# Designing a minibinder for a bacterial ester cyclase

How can a small protein grip a surface that mixes oily, polar and charged groups? This site on a bacterial ester cyclase presents aromatic and aliphatic side chains, a glycine- and proline-containing loop, and a helix bearing arginines. A binder has to cover the greasy parts without stranding the polar ones.

Target sequence: MTTEANKAVVQAFYDAINRREFDLLAQYCHSDLKFYHQMDTPHHGVEGFVASEKQNFDAFDDWTMPIVELIAEGDKVAAYLVFQGIHSGLHQGVPATGKKLRFSLLMLLTLKDGKIIEKRAHFDRMDIRNQLA

Starting binder, 94 residues: SKKEKEELYRIKKDLKNDDDILKDAEKIIEFGKKLSKSNIDALAEALKEFLDKVSKKDDSYKKGADELFKIILENFTKEEKDEFLDKMAEFYSF

Modelled complex:
Amino acid sequence: MTTEANKAVVQAFYDAINRREFDLLAQYCHSDLKFYHQMDTPHHGVEGFVASEKQNFDAFDDWTMPIVELIAEGDKVAAYLVFQGIHSGLHQGVPATGKKLRFSLLMLLTLKDGKIIEKRAHFDRMDIRNQLA
Amino acid sequence: SKKEKEELYRIKKDLKNDDDILKDAEKIIEFGKKLSKSNIDALAEALKEFLDKVSKKDDSYKKGADELFKIILENFTKEEKDEFLDKMAEFYSF
Repeated sequence: MTTEANKAVVQAFYDAINRREFDLLAQYCHSDLKFYHQMDTPHHGVEGFVASEKQNFDAFDDWTMPIVELIAEGDKVAAYLVFQGIHSGLHQGVPATGKKLRFSLLMLLTLKDGKIIEKRAHFDRMDIRNQLA
Repeated sequence: SKKEKEELYRIKKDLKNDDDILKDAEKIIEFGKKLSKSNIDALAEALKEFLDKVSKKDDSYKKGADELFKIILENFTKEEKDEFLDKMAEFYSF
């Protein structure tokens, strides 16, 4: 409910991701979760969301994605993260390259009743594609 | 065709000699060879369905799926590859 409580939920969510505890992610999600693979294409459902998250990270070895900054206002949390990992598997159609990938992300999350009800991710796909070329 | 058989041979063991999965892979390779710009989205959708199917079987299929994508991408121009990857990205979140 408070901005500090909302930040704590988002921190715990990404802590669970960094611990590879994908089975626990549903606990942080509202049953009406809406998420975006792309900025303007919404998808619904916690189960599909968790599966999509796992598939994305499974393409990398030794990866981390720590939160660098958390900002909150109202029911929104903005999380600035840095991903780093070794491209060891198929990632969004790109076969494994063995290359090191590092990029930053800005996530906009909406909280309702202490649960994530909406998630949008912003990052530079062309930068990623160039690093893995 | 002879080329398609050689391509299937490259990935056969990595797809666990699974005839059902190999038949799907063969269809995707054949479809990819008939590629036009109007078909790139349909190919990406077929490949996503393939990935969903193999992910339900076993993580050990991952290397075979990786090799299938290499086969498909070998024949793409840079423009076709960029369009394909844009469509594939629509299926994933971070």

All structures and outcomes here are computed predictions, with no experimental check. Each candidate adds mutations to the baseline, the best binder so far, and is compared with it.

## 1. D86S, S93P and F94L

The binder's Asp86 forms salt bridges with target Arg125 and Arg129, Ser93 hydrogen-bonds around target Asn56, and Phe94 nestles among target Phe57, Phe83, Phe103, Leu105 and Phe123.

Predicted binding is far weaker, with no reliable placement of the binder. Losing a charge, stiffening the tail and shrinking its aromatic end could each contribute.

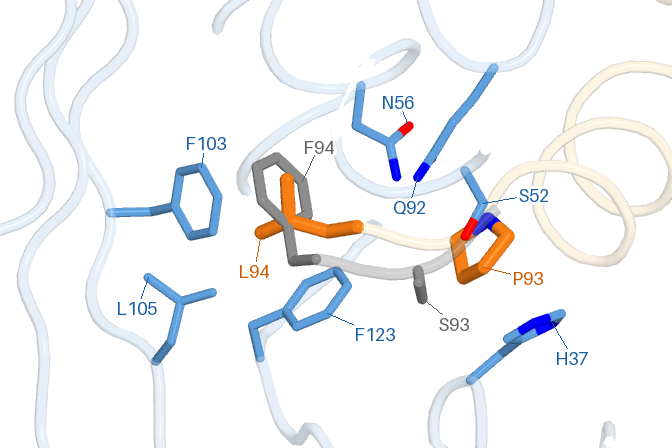
F94L and S93P near target His37, Asn56, Phe103 and Phe123, with old side chains gray, new ones orange and target residues blue. In every panel, a dashed line is a polar contact in that particular model; the text goes by what most predictions agree on, which may be fewer bonds.

## 2. K70Y, D82E and F91V

Binder Lys70 rests on target Pro95, Asp82 pairs with target Arg129, and Phe91 grazes target His37 and Ser52.

This candidate scores far below the baseline. Its position on the target is uncertain, so contacts cannot single out a cause.

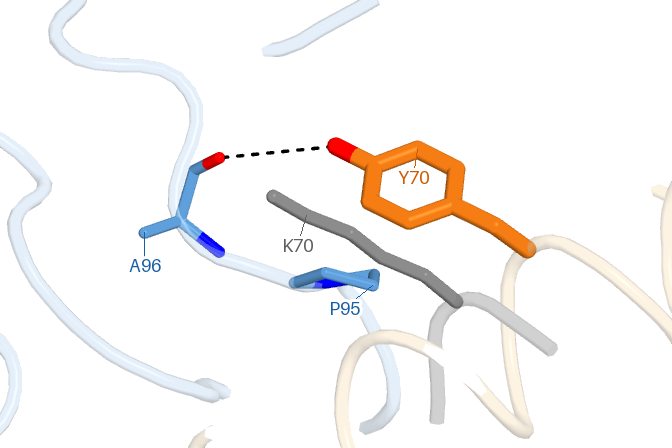
K70Y beside target Pro95 and Ala96.

## 3. A89V and F91I

The binder's small Ala89 lies against target Arg125, while Phe91 only brushes the target.

The modelled interaction gets much weaker. Val89 reaches target Gln92 as well as Arg125, and Ile91 makes no lasting contact. A branched side chain may crowd position 89, though losing the ring at 91 could also matter.

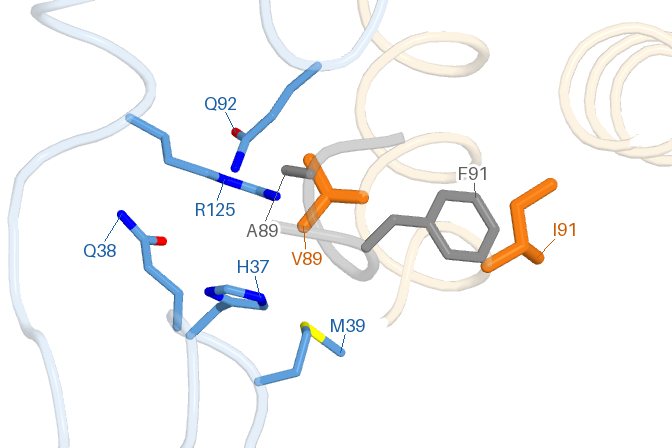
A89V and F91I near target His37, Gln92 and Arg125.

## 4. D66N, M88F and Y92E

Binder Asp66 touches target Pro95 and hydrogen-bonds to the backbone of Ala96. Met88 covers target Gln92 and Gly93, and Tyr92 meets target His37, Gln55 and Gln92.

Predicted binding is essentially unchanged, and the baseline stays. Asn66 and Phe88 keep their predecessors' contacts, suggesting that similar chemistry suffices. Glu92 retains only target Gln92, and the binder's Asp86 salt bridge to target Arg125 disappears.

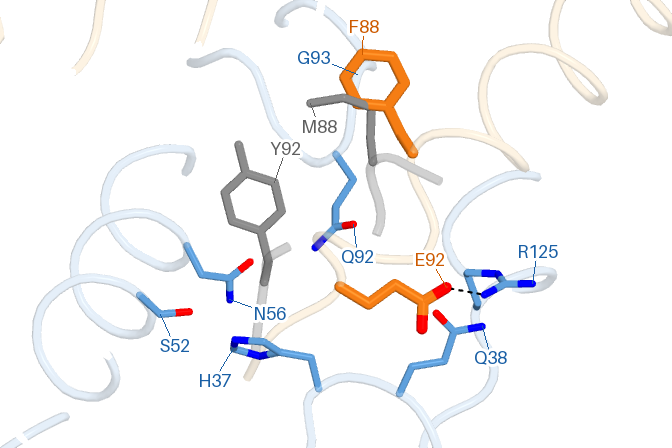
Y92E and M88F near target His37, Gln92 and Gly93.

## 5. S55Q and A89L

Binder Ser55 skims target Gln55, and binder Ala89 sits against target Arg125.

The result scores far below the baseline, without a dependable binding mode. This is another enlargement of Ala89, which supports the crowding idea, although S55Q may share the blame.

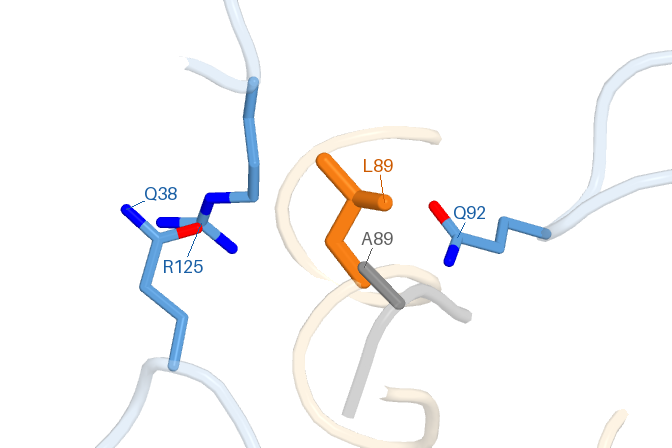
A89L near target Gln38, Gln92 and Arg125.

## 6. D86Y and M88A

The binder's Asp86 pairs with target Arg125 and Arg129, while Met88 lies over target Gln92 and Gly93.

Predicted binding is much weaker, and no clear arrangement emerges. Tyrosine cannot supply a negative charge, and alanine offers little packing surface. Either loss might be responsible.

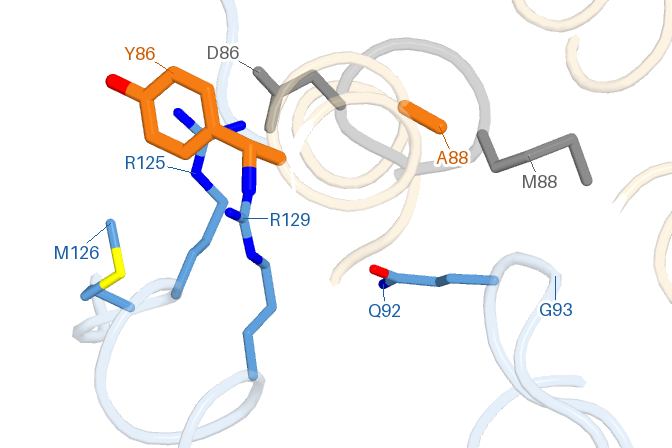
D86Y and M88A near target Gln92, Gly93, Arg125 and Arg129.

## 7. D66V and Y92L

Binder Asp66 hydrogen-bonds to the backbone of target Ala96, and Tyr92 contacts target His37, Gln55 and Gln92.

The modelled interaction weakens sharply, leaving the binder's placement in doubt. Asparagine and glutamate were tolerated at these positions, so the problem may be that neither new side chain can hydrogen-bond.

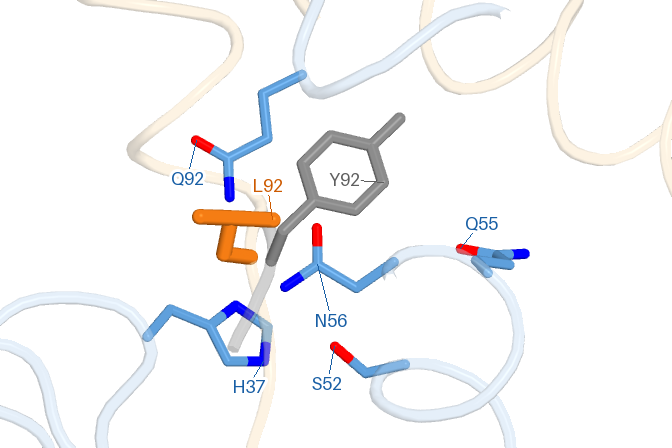
Y92L, laid onto the earlier design's pose, near target His37, Gln55 and Gln92.

## 8. G32A, L51E and E67L

Binder Leu51 leans on target Leu90. Gly32 and Glu67 have no regular target partners.

Predicted binding is stronger, and this candidate becomes the baseline. Glu51 keeps the Leu90 contact and adds a hydrogen bond to target Gln55, plausibly because glutamate combines a nonpolar stem with a polar tip. The binder's Tyr92 backbone switches from target His37 to Gln38, and its Ser93 backbone bonds to target Gln92. Ala32 and Leu67 stay off the interface but might steady their helices, so the credit cannot be divided.

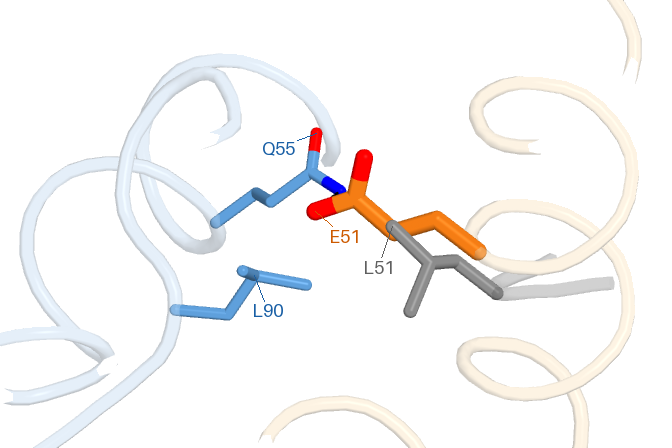
L51E beside target Gln55 and Leu90.

## 9. A89I and E90R

Binder Ala89 touches target Arg125 and bonds through its backbone to target Gln38. Glu90 rests on target Met39.

The pair scores far below the baseline. Arg90 still reaches Met39, but the backbones of binder residues 89 and 92 trade target Gln38 for Arg125, and Asp86 loses its bridge to that arginine. Bulk at 89 again looks unhelpful, though the charge reversal may contribute.

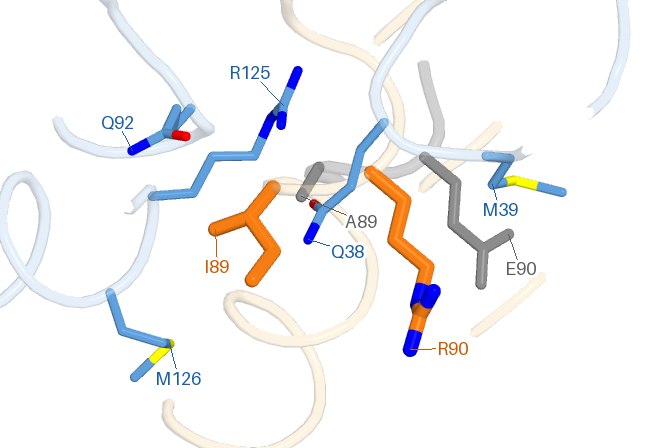
A89I and E90R near target Gln38, Met39 and Arg125.

## 10. D66W, E90Y and S93Y

Binder Asp66 meets target Pro95 and Ala96, Glu90 touches target Met39, and Ser93 hydrogen-bonds to target Tyr36, Asn56 and Gln92.

Predicted binding is far weaker, with no convincing docked position. Large rings may simply not fit where these smaller polar groups sit.

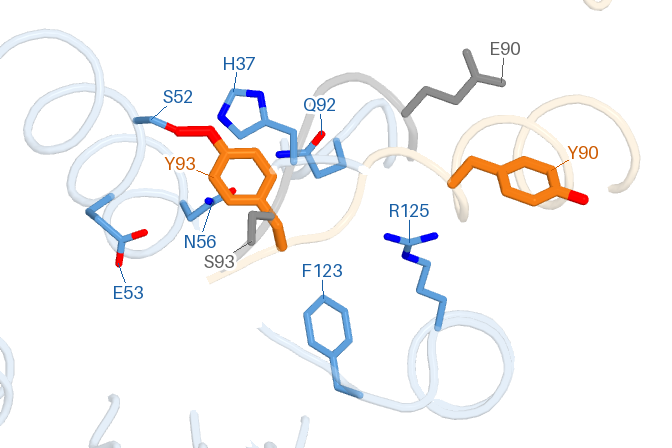
S93Y and E90Y near target His37, Asn56, Gln92 and Arg125.

## 11. L35V and E83K

Neither Leu35, in a binder loop, nor Glu83, in its last helix, keeps any contact with the target.

The modelled interaction gets stronger, and both mutations carry forward. The new residues also stay clear of the target, and backbone hydrogen bonds to target Gln38 actually thin out. The contacts do not explain this gain.

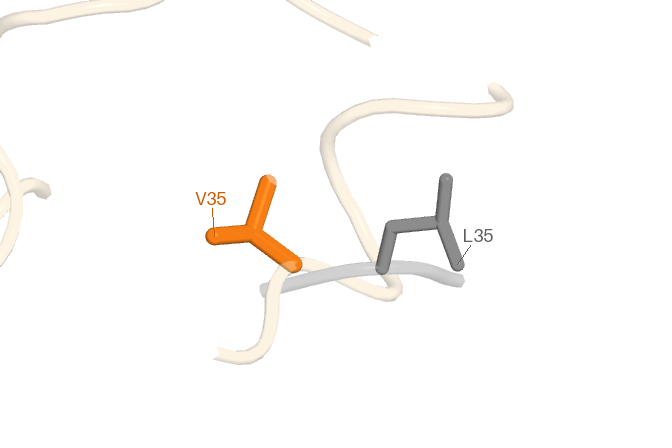
L35V, with no target residue close enough to draw.

## 12. F91E and F94I

The backbone of binder Phe91 hydrogen-bonds to target His37. Phe94 fills the target's hydrophobic pocket, now also touching Met65, and its backbone bonds to target Lys119.

This candidate falls far below the baseline in predicted binding. Ile94 reaches only target Phe103 and Leu105, and Glu91 loses the His37 bond. Like leucine earlier, isoleucine is probably too small to replace the ring, although F91E complicates the comparison.

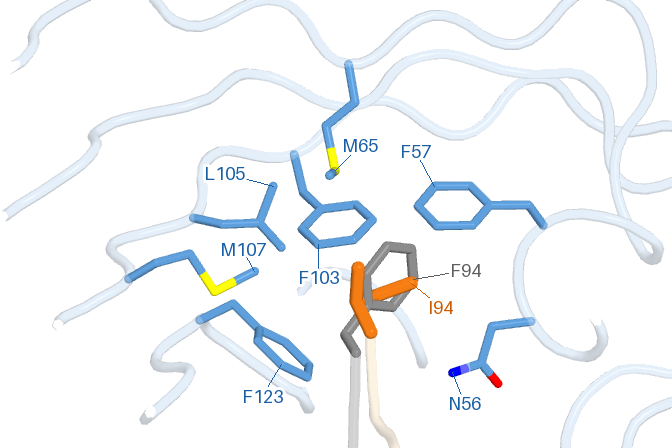
F94I among target Phe57, Met65, Phe103, Leu105 and Phe123.

## 13. E90N and Y92N

Binder Glu90 contacts target His37 and Met39. Tyr92 pairs backbone to backbone with target Gln38 and lies against target Gln92.

Predicted binding is weaker. Asn90 makes only glancing contacts, and the Asn92 backbone bonds to Gln92 in place of Gln38. Binder Lys62 also loses its salt bridge to target Asp58. The shorter side chains may hold the tail less securely.

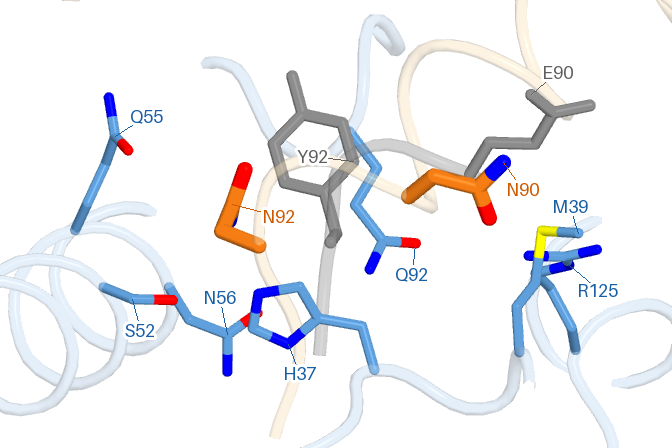
Y92N and E90N near target His37, Met39 and Gln92.

## 14. F91R and S93G

Binder Phe91 bonds through its backbone to target His37. Ser93 touches that histidine and makes backbone hydrogen bonds to target Asn56 and Gln92.

The candidate scores below the baseline. Both new residues merely graze the target, and binder Asp86 lets go of target Arg125. Glycine's flexibility may loosen the tail, though Arg91 could too.

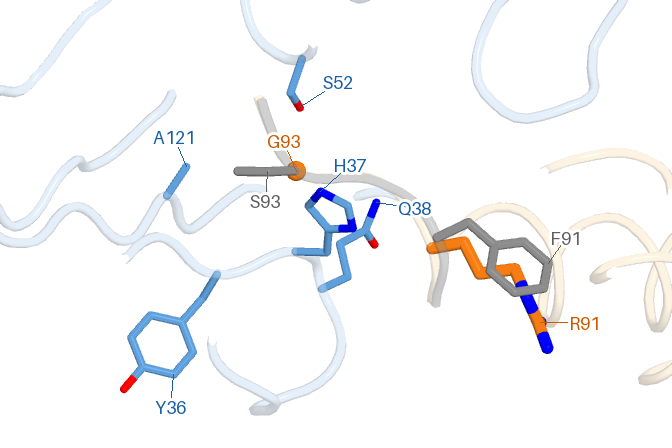
S93G and F91R near target Tyr36, His37 and Gln38.

## 15. D66L and D82E

Binder Asp66 hydrogen-bonds to the backbone of target Ala96, and Asp82 forms a salt bridge with target Arg129.

The modelled interaction gets far weaker. Leu66 spreads over target Gly89, Leu90 and Pro95 but forfeits the hydrogen bond, while Glu82 hardly reaches Arg129. Extra greasy contact apparently does not compensate, and preserving a charge need not preserve its geometry.

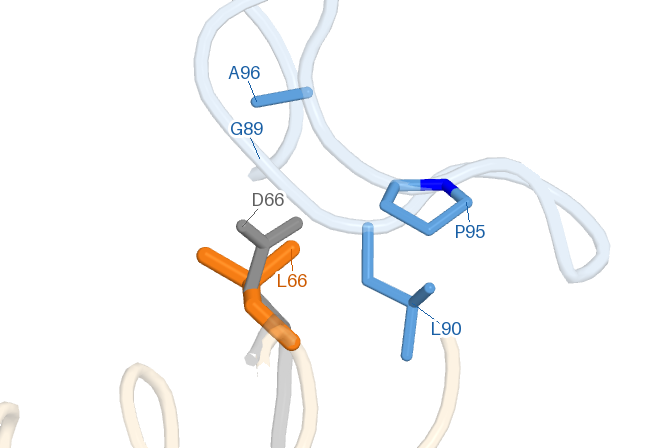
D66L beside target Gly89, Leu90, Pro95 and Ala96.

## 16. D86E and F94Y

The binder's Asp86 bridges target Arg125 and Arg129, and Phe94 occupies the hydrophobic pocket.

Predicted binding is much weaker, despite the conservative substitutions. Glu86 loses both salt bridges. Tyr94 hydrogen-bonds to target His91 but loses its packing against target Phe57, Met65 and Phe83. The hydroxyl may keep the ring from seating fully, and the longer acid may misplace its charge.

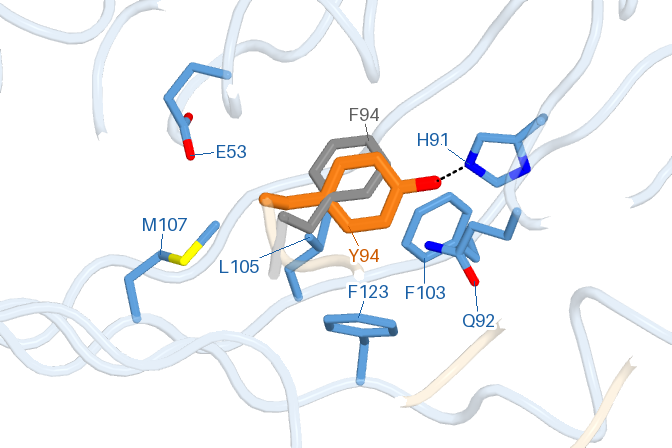
F94Y among target His91, Phe103, Leu105 and Phe123.

## 17. A46K and S55A

Ala46 and Ser55 lie in the binder's third helix, and neither has a persistent target contact in this baseline.

This candidate scores above the baseline and replaces it. Neither new residue engages the target, but the backbone of binder Ala89 regains its bond to target Gln38. Alanine favors helices more than serine does, so an indirect benefit is possible, though the contacts give no clear reason.

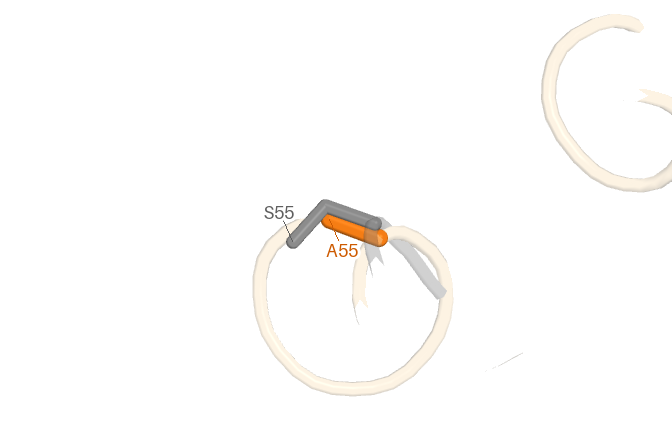
S55A, with no target residue near enough to show.

## 18. D66G, D82Q and S93D

Binder Asp66 bonds to target Ala96, Asp82 pairs with target Arg129, and Ser93 hydrogen-bonds to target Ser52, Asn56 and Gln92.

The modelled interaction weakens greatly, and the binder shifts on the target. Gly66 loses its hydrogen bond, Gln82 touches Arg129 without a salt bridge, and Asp93 bonds to target His37 and Asn56. Disturbing several polar anchors together probably lets the binder slide.

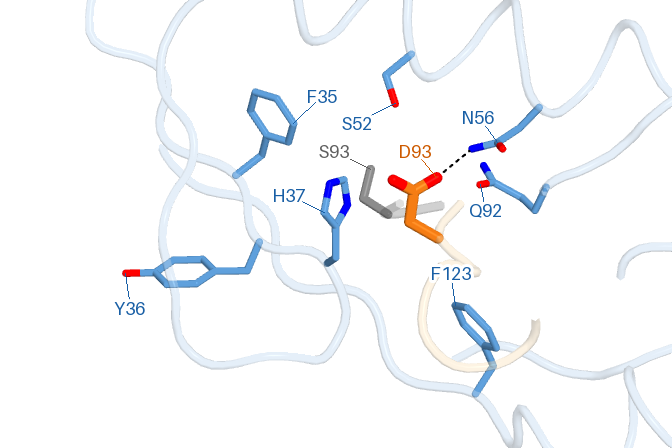
S93D near target His37, Ser52, Asn56 and Gln92.

## 19. A65I and F84H

Binder Ala65 lightly touches target Leu90, while Phe84 lies over target Gly93.

Predicted binding is far weaker. Ile65 presses on Leu90, His84 largely leaves Gly93, and the binder's links from Glu51 to target Gln55 and Lys62 to target Asp58 vanish. Added bulk beside a smaller, more polar ring may unsettle the fit against this loop.

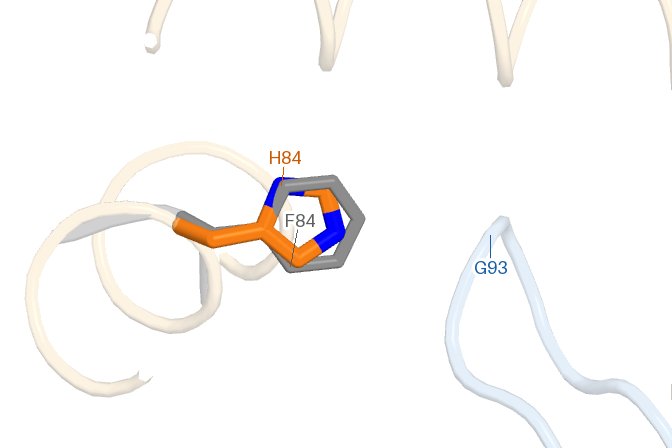
F84H beside target Gly93, with the old binder laid onto the new pose.

## What this target wants

Candidate 17 is the best overall, scoring far above the start with a confidently predicted interface. It carries G32A, L35V, A46K, L51E, S55A, E67L and E83K, of which only Glu51 steadily touches the target.

Final binder: SKKEKEELYRIKKDLKNDDDILKDAEKIIEFAKKVSKSNIDALAEKLKEFEDKVAKKDDSYKKGADLLFKIILENFTKEEKDKFLDKMAEFYSF

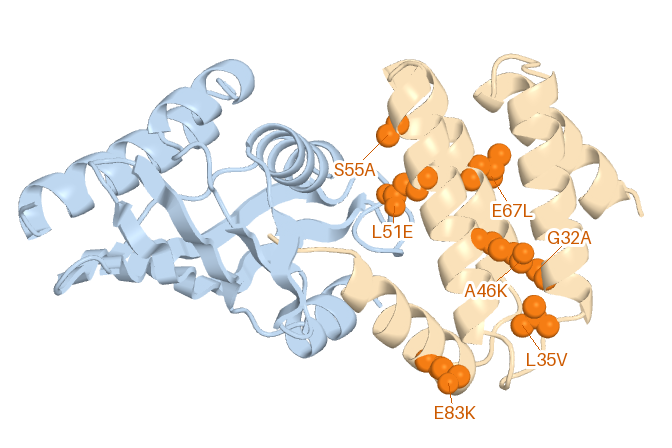
The final complex, with the target pale blue, the binder pale orange and side chains that differ from the start as orange spheres.

Because mutations always came in groups, single-position preferences remain inferences. The predictions favor phenylalanine at binder position 94, filling the pocket lined by target Phe57, Met65, Phe83, Phe103, Leu105 and Phe123. Just before it, they favor keeping Phe91, Tyr92 and Ser93, whose backbones hydrogen-bond to target His37, Gln38, Asn56 and Gln92.

Facing target Arg125 and Arg129, they favor short acids at binder positions 82 and 86 and a small alanine at 89. Over the target loop from Leu90 to Pro95, they favor retaining the binder's hydrophobic Phe69, Leu73, Phe84 and Leu85, with methionine or phenylalanine at 88. Aspartate or asparagine at 66 reaches the backbone of target Ala96, while Glu51 and Lys62 partner target Gln55 and Asp58.

The changes to avoid, going by these predictions, are enlarging position 89, lengthening or neutralizing the aspartates at 82 and 86, removing the polar group at 66, and replacing Phe94, even with tyrosine. The modelled gains come from preserving that core and adjusting its edge and the scaffold behind it.